A binder at this site on the cupin domain-containing protein from an unclassified Bradyrhizobium faced two kinds of chemistry: a polar N-terminal segment with positive and negative charges side by side, and a neighbouring patch of strands and a turn where tyrosine, alanine and proline lay among arginines.

Target sequence: MQQAVRDSSRIYEVERRSYYAARPGFRIAEMQISPTQCVPWHHHNEVQDTFYVISGKIRVTTRDPDEEVCLSVGQTYAVRPGRPHRVTNAGDSSAVFLVLQGLGDYDFVGLS

Starting nanobody (VHH): EVQLVESGGGLVQAGGSLRLSCVASGITSGEWNGAWYRQPPGNERDWVATILGGNTDYADSVKGRFTVSRDNAKNTLYLQMNSLEPEDTATYYCWDVEPQIWGQGTLVTVSS

Folding the sequences together gives this model.
């Protein structure tokens, strides 16, 4: 891969992503994923991910320790910095959720 | 290698105008969600303006005088600075949400 991509859709596809806030050290994104789309396995070196489900259902799968949490509307889950995780759609329709990311510099460290 | 390169800085008389450009290289095009910051001599880097999706926002000290805009096809972020004041003297940096990186800076000096 010779060039980085500005749009994270080159790393993984989503139906929609938008930002409510983005500053160095903090961002709030809204994401929409189809039943077959996912945020692949990754971790963040500095930021915590905090998920809040707006509609549909998502599944957050983690390592260190291995856990699987299904979230429905209004439910939240936080993944500490450094903890590998993946987000999949747990339903049969599009899921919409917020990802609050901070505090710290955002990165996306993919896993094999 | 991803780089943001600012240009358009220089010496200008108070009341004058400058247009800063920030060109992203080493990255494919996409919707630029980003910001301008400035670092006055001997001070911390301060937020100036943000463009996220269709929304713009400005620090109170520049509101009405500065305008942030972008050309996503050219991977370029702009800052139009009007009615410049000596207090606007600073190194101006652009910042990109995805990937999260800083430009190298361009010096703006506003003489009285």
């Amino acid at each position: 891969m010779q060039q980085a991509v500005r749009d994270s859709s080159r790393i993984y596809e989503v139906e929609r992503r938008s930002y409510y806030a983005a500053r160095p050290g903090f961002r709030i994104a809204e994401m929409q994923i189809s039943p077959t789309q996912c945020v692949p396995w990754h971790h963040h070196n500095e930021v915590q991910d905090t998920f809040y489900v707006i509609s549909g259902k998502i599944r957050v799968t983690t390592r260190d320790p291995d856990e699987e949490v299904c979230l429905s509307v209004g439910q939240t889950y936080a993944v500490r910095p450094g903890r590998p995780h993946r987000v999949t759609n747990a339903g049969d329709s599009s899921a919409v959720f917020l990802v609050l990311q901070g505090l710290g510099d955002y990165d996306f460290v993919g896993l094999s | 290698e991803v780089q943001l390169v600012e240009s358009g800085g220089g010496l200008v008389q108070a009341g004058g105008s400058l247009r800063l450009s920030c060109v992203a290289s080493g990255i494919t095009s996409g919707e630029w969600n980003g910001a301008w910051y400035r670092q006055p001599p001997g001070n911390e880097r301060d937020w100036v303006a943000t463009i996220l999706g269709g929304n713009t926002d400005y620090a109170d000290s520049v509101k009405g005088r500065f305008t942030v805009s972008r050309d996503n096809a050219k991977n370029t972020l702009y800052l139009q600075m009007n009615s410049l004041e000596p207090e606007d003297t600073a190194t101006y940096y652009c910042w990109d949400v995805e990937p999260q990186i800083w430009g190298q800076g361009t010096l703006v000096t506003v003489s009285s």

All structures and binding outcomes here came from computational prediction, and none was measured. Each step made one replacement in the template, meaning the best design up to that point.

The first step, p.Leu52Phe in CDR2, was predicted to be deleterious. Leucine had rested against target Tyr19, Ala21 and Ala22, whereas the phenylalanine variant could not be placed reliably. The ring may have been too bulky for that surface.

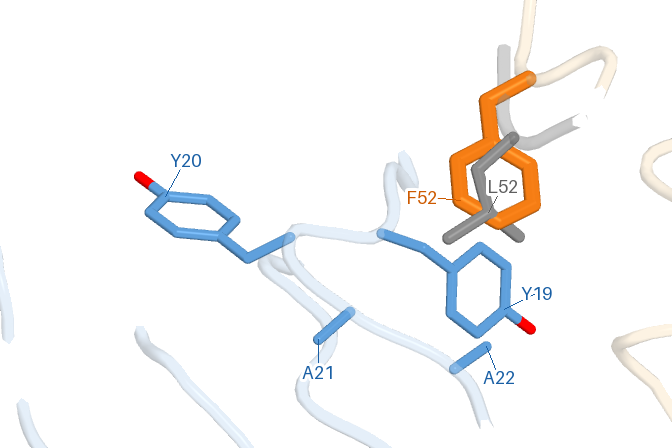
Close-up of p.Leu52Phe, with the old side chain gray, the new one orange, and target Tyr19, Ala21 and Ala22 blue. Each close-up shows one of several predicted models, with close polar atoms joined by dashes; the text follows the consensus of the predictions, so the two can differ.

In CDR1, p.Gly26Ser was predicted to be beneficial and entered the template. Glycine had only grazed target Ala4, while serine hydrogen-bonded to target Arg10. The binder also shifted, bringing its Pro99 against target Arg6 at the cost of Trp32 packing and the Asp96 salt bridge to that arginine. The gain could have come from the new bond, the repositioning or both.

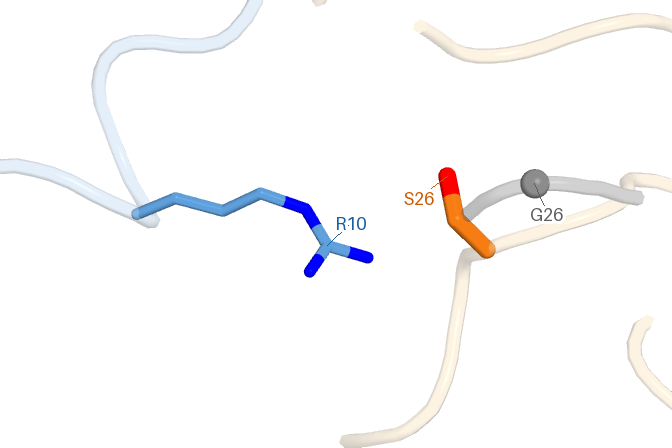
p.Gly26Ser near target Arg10, with the old binder superimposed on the new pose.

The prediction for p.Trp95Phe in CDR3 was deleterious. Tryptophan had spanned target Ala22, Arg23 and Pro24, and with phenylalanine no dependable binding arrangement emerged. A single ring probably covered too little of this stretch.

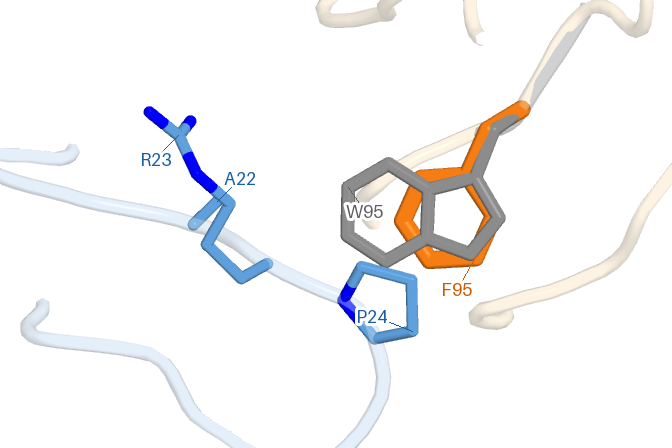
p.Trp95Phe beside target Ala22, Arg23 and Pro24.

Further along CDR3, p.Ile101Phe was also predicted to be deleterious. Both side chains lay against target Arg6. Elsewhere, binder Thr50 gained a hydrogen bond to target Arg23, but the bonds from the binder's Glu98 backbone to target Arg27 and from its Gln100 to the target's Gly25 backbone disappeared. Fitting the ring may have disturbed the loop.

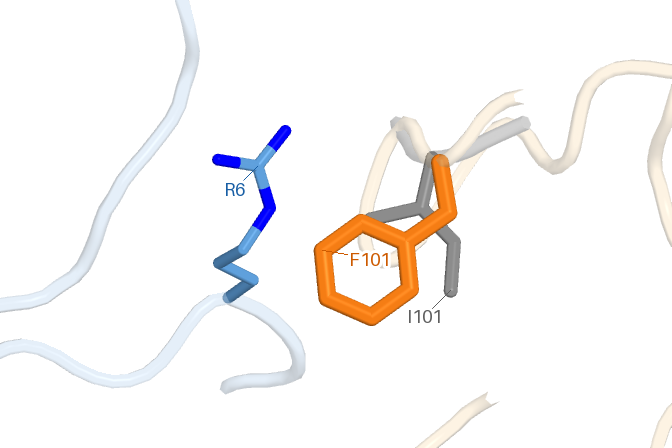
p.Ile101Phe next to target Arg6.

The CDR1 replacement p.Ile27Pro was predicted to be beneficial and was carried forward. Isoleucine had scarcely reached target Arg10. In a shifted pose, proline sat against target Val5 and shared a main-chain hydrogen bond with target Arg6. Binder Val2 and the Ser26 backbone also engaged Arg6, and binder Thr28 hydrogen-bonded to target Asp7. Proline restricts backbone rotation, so it plausibly held CDR1 in a shape suited to this segment.

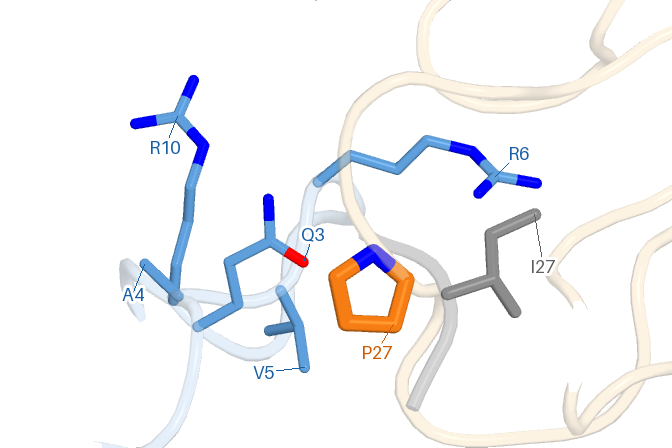
p.Ile27Pro with target Val5, Arg6 and Arg10.

Next came p.Ser26Arg, predicted to be strongly deleterious. Serine's backbone hydrogen bond to target Arg6 was lost, and the new positive charge lay near target Arg10. The binder moved, its Val2 leaving Arg6 and its Thr28 and Ser29 losing bonds to target Asp7. New backbone bonds from binder Pro99 and Gln100 to Arg6 apparently could not offset those losses and the likely repulsion.

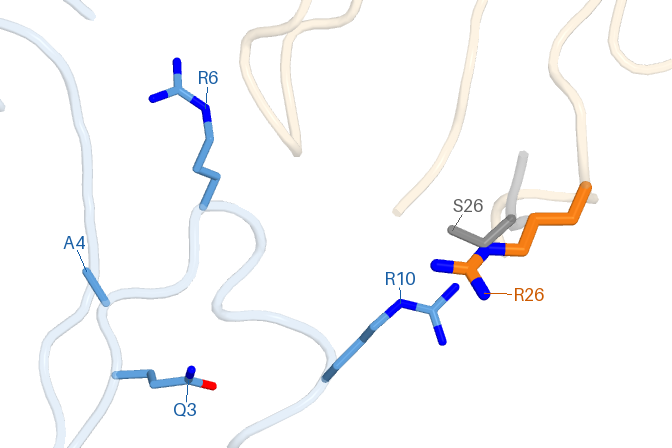
p.Ser26Arg with target Arg6 and Arg10.

At the same position, p.Ser26Gln was predicted to be neutral, so serine stayed. Glutamine preserved the backbone bond to target Arg6, packed against that residue and added a bond to its main chain. The cost of ordering a flexible side chain may have cancelled the extra contacts.

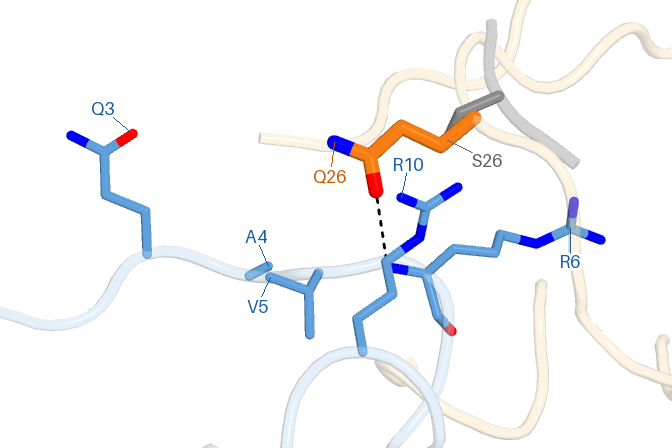
p.Ser26Gln alongside target Val5, Arg6 and Arg10.

With p.Ser26Pro, the predicted effect was deleterious. Proline merely brushed target Arg10 and lacked the backbone bond to target Arg6. Binder Thr28 and Ser29 lost hydrogen bonds to target Asp7, and Ser29 another to target Ser9. Rigidity, apparently useful one residue along, seemed to misalign the loop here.

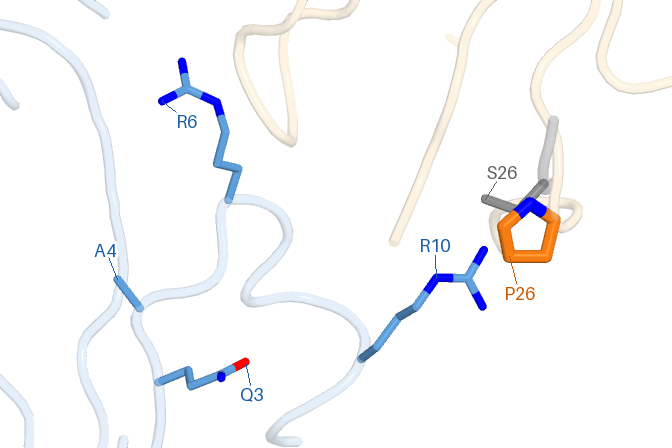
p.Ser26Pro near target Arg6 and Arg10.

Back in CDR3, p.Trp95Val was predicted to be strongly deleterious. The tryptophan's contacts with target Ala22, Arg23 and Pro24 gave way to a complex too uncertain to interpret. Together with the phenylalanine result, this suggested that the position needed the broad face of an indole.

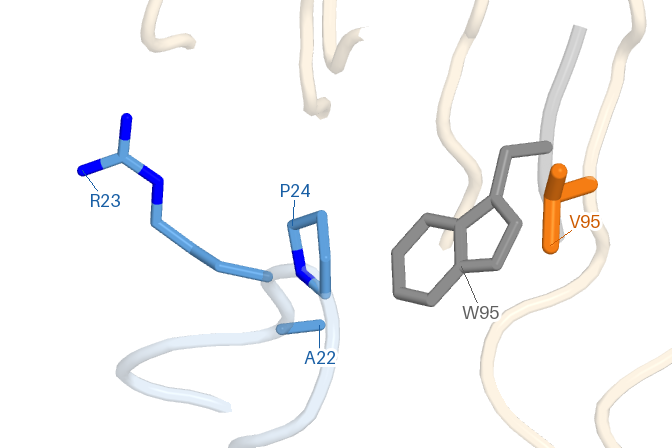
p.Trp95Val with target Ala22, Arg23 and Pro24.

For p.Thr28Asp in CDR1, the prediction was strongly deleterious as well. Threonine had touched target Arg6 and hydrogen-bonded to target Asp7, but aspartate held no lasting contact. As the pose changed, binder Val2 and Ser26 lost their contacts with Arg6, and binder Ser29 a bond to Asp7. Exchanging a hydroxyl donor for a carboxylate probably turned attraction to Asp7 into repulsion.

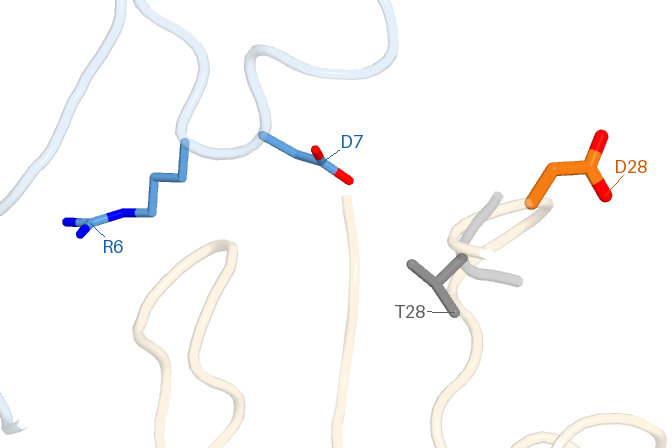
p.Thr28Asp beside target Arg6 and Asp7.

The CDR3 replacement p.Glu98Asp was predicted to be strongly beneficial and joined the template. Both acids hydrogen-bonded to target Ser8 and Tyr19, and both lay near the like charge of target Asp7. Aspartate added a salt bridge to target Arg27, which glutamate had made in the starting design but no longer did. Being one methylene shorter, it seemed to position its carboxylate for all three partners.

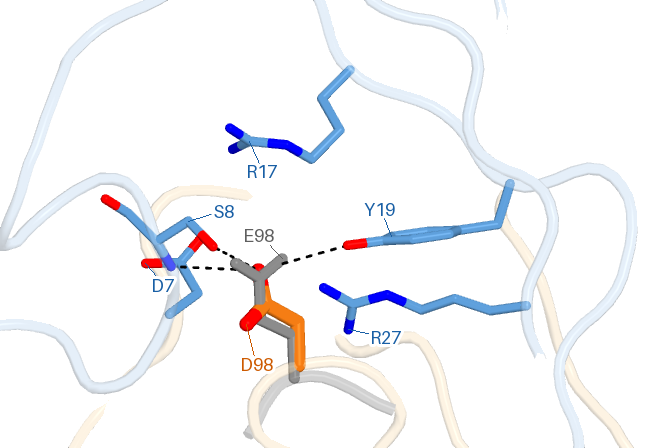
p.Glu98Asp among target Asp7, Ser8, Tyr19 and Arg27.

In CDR2, p.Leu52Val was predicted to be deleterious. Leucine had reached target Tyr19 and Ala21, whereas valine reached only Tyr19, and binder Asn33 lost its own contact with that ring. Given the phenylalanine result, leucine's length and shape appeared to matter more than hydrophobicity alone.

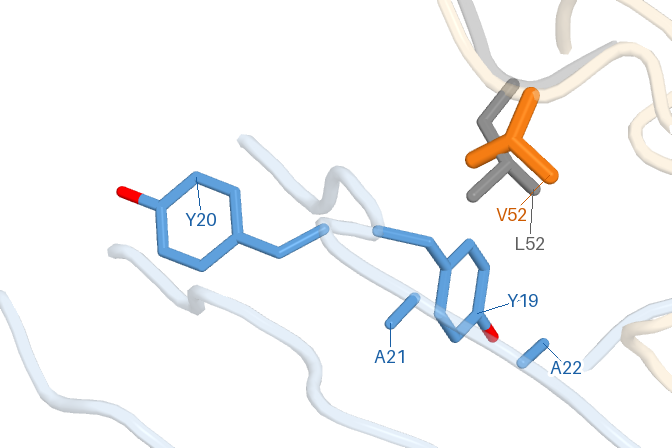
p.Leu52Val near target Tyr19 and Ala21.

A deleterious effect was predicted for p.Val97Phe in CDR3. Phenylalanine retained valine's packing against target Tyr19 and Ala22 and its backbone bond to target Arg27. However, binder Asn33 left Tyr19, binder Leu52 left target Ala21, and binder Gln100 lost its bond to the target's Arg23 backbone. The larger ring may have pushed its neighbours away.

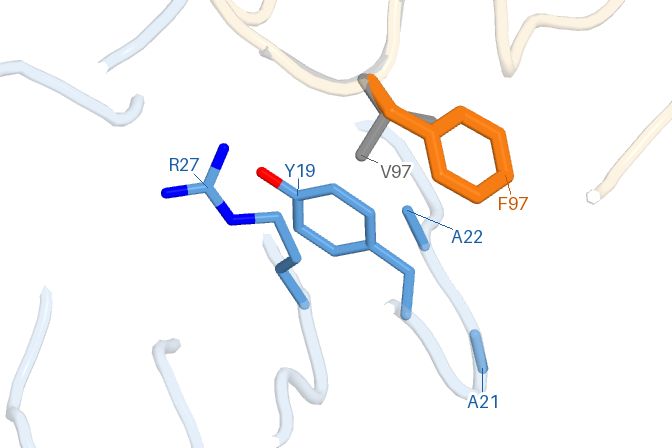
p.Val97Phe with target Tyr19, Ala22 and Arg27.

Nearby, p.Pro99Glu was predicted to be strongly deleterious. Glutamate lay against target Arg6 as proline had, and added a salt bridge to target Arg10. Yet binder Asp98 lost its hydrogen bonds to target Ser8 and its bridge to target Arg27. Proline had probably helped keep that aspartate aligned.

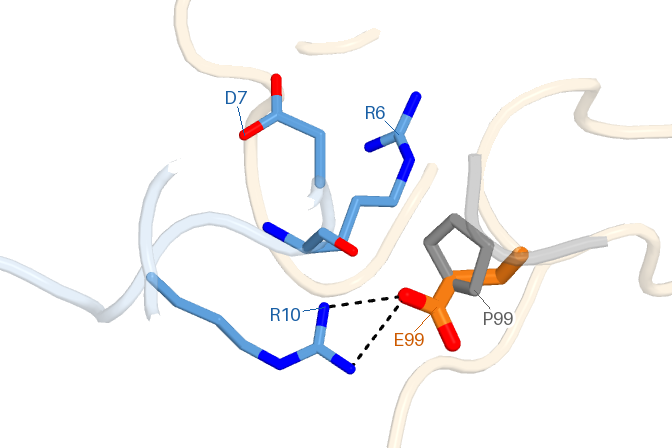
p.Pro99Glu with target Arg6, Asp7 and Arg10.

In CDR1, p.Ser26Thr came out neutral in the prediction, leaving the template unchanged. Threonine kept the backbone bond to target Arg6 and added packing against target Val5 and Arg6, while binder Pro27 lost contact with Val5. It looked like an even trade.

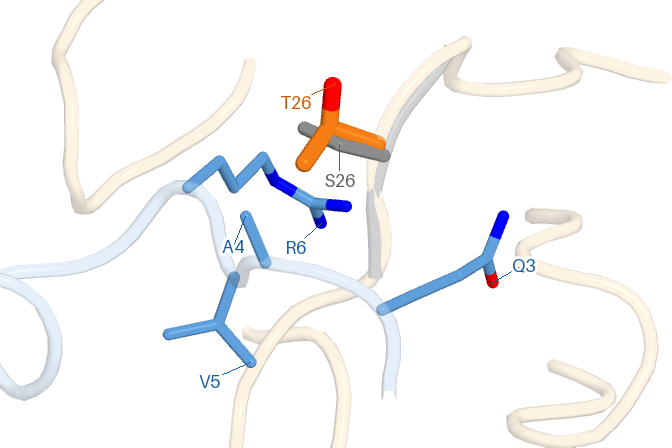
p.Ser26Thr beside target Val5 and Arg6.

The CDR3 replacement p.Pro99His was predicted to be strongly deleterious. Proline had leaned on target Arg6, but the histidine variant had no trustworthy placement, so its contacts could not explain the result. As with glutamate, losing proline's backbone constraint was a possible cause.

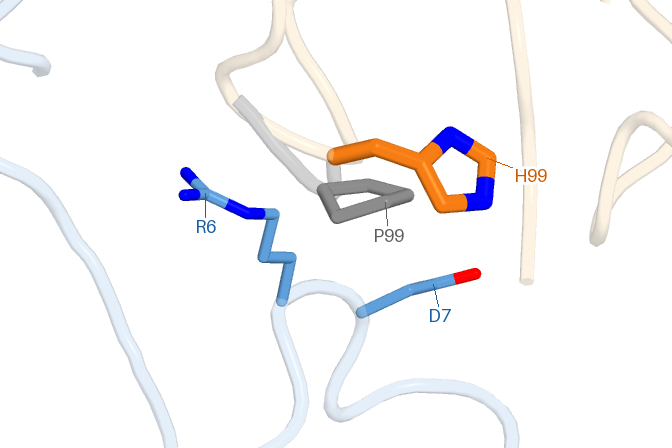
p.Pro99His near target Arg6 and Asp7.

The best design combined p.Gly26Ser, p.Ile27Pro and p.Glu98Asp, and was predicted to be far better than the starting nanobody.

Final sequence: EVQLVESGGGLVQAGGSLRLSCVASSPTSGEWNGAWYRQPPGNERDWVATILGGNTDYADSVKGRFTVSRDNAKNTLYLQMNSLEPEDTATYYCWDVDPQIWGQGTLVTVSS

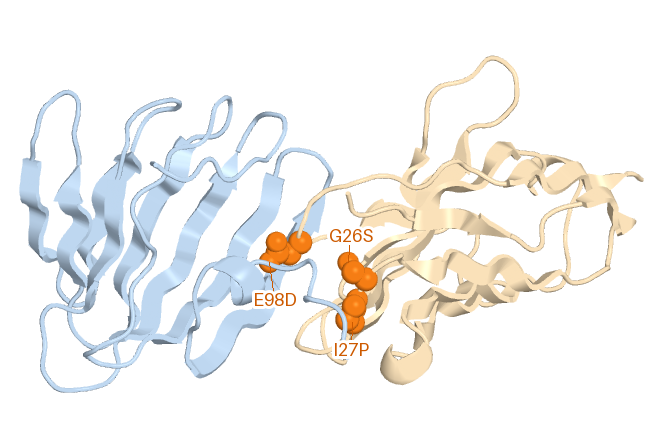
The whole final complex, with the target pale blue, the binder pale orange and the side chains changed from the start as orange spheres.

Along the target's N-terminal segment, the predictions favored a CDR1 that offered main-chain hydrogen bonds and small hydroxyl groups. Binder Pro27 met target Val5 and Arg6, while binder Thr28 and Ser29 bonded to target Asp7. Binder position 26 suited an uncharged polar residue, with serine, threonine and glutamine about equal. In CDR3, they favored the short acid Asp98 to link target Ser8, Tyr19 and Arg27, with Pro99 beside it.

On the target patch from Tyr19 to Pro24, they favored closely fitted hydrophobic side chains: the binder's broad Trp95, medium Leu52 and compact Val97. Binder Tyr37, Trp47 and Trp102 also touched this patch, and binder Asp96 paired with target Arg6, though none of these was varied. The predictions argued against shrinking Trp95 or Leu52, putting phenylalanine at binder position 52, 97 or 101, introducing proline at 26 or removing it from 99, and adding a positive charge at 26 or a negative one at 28.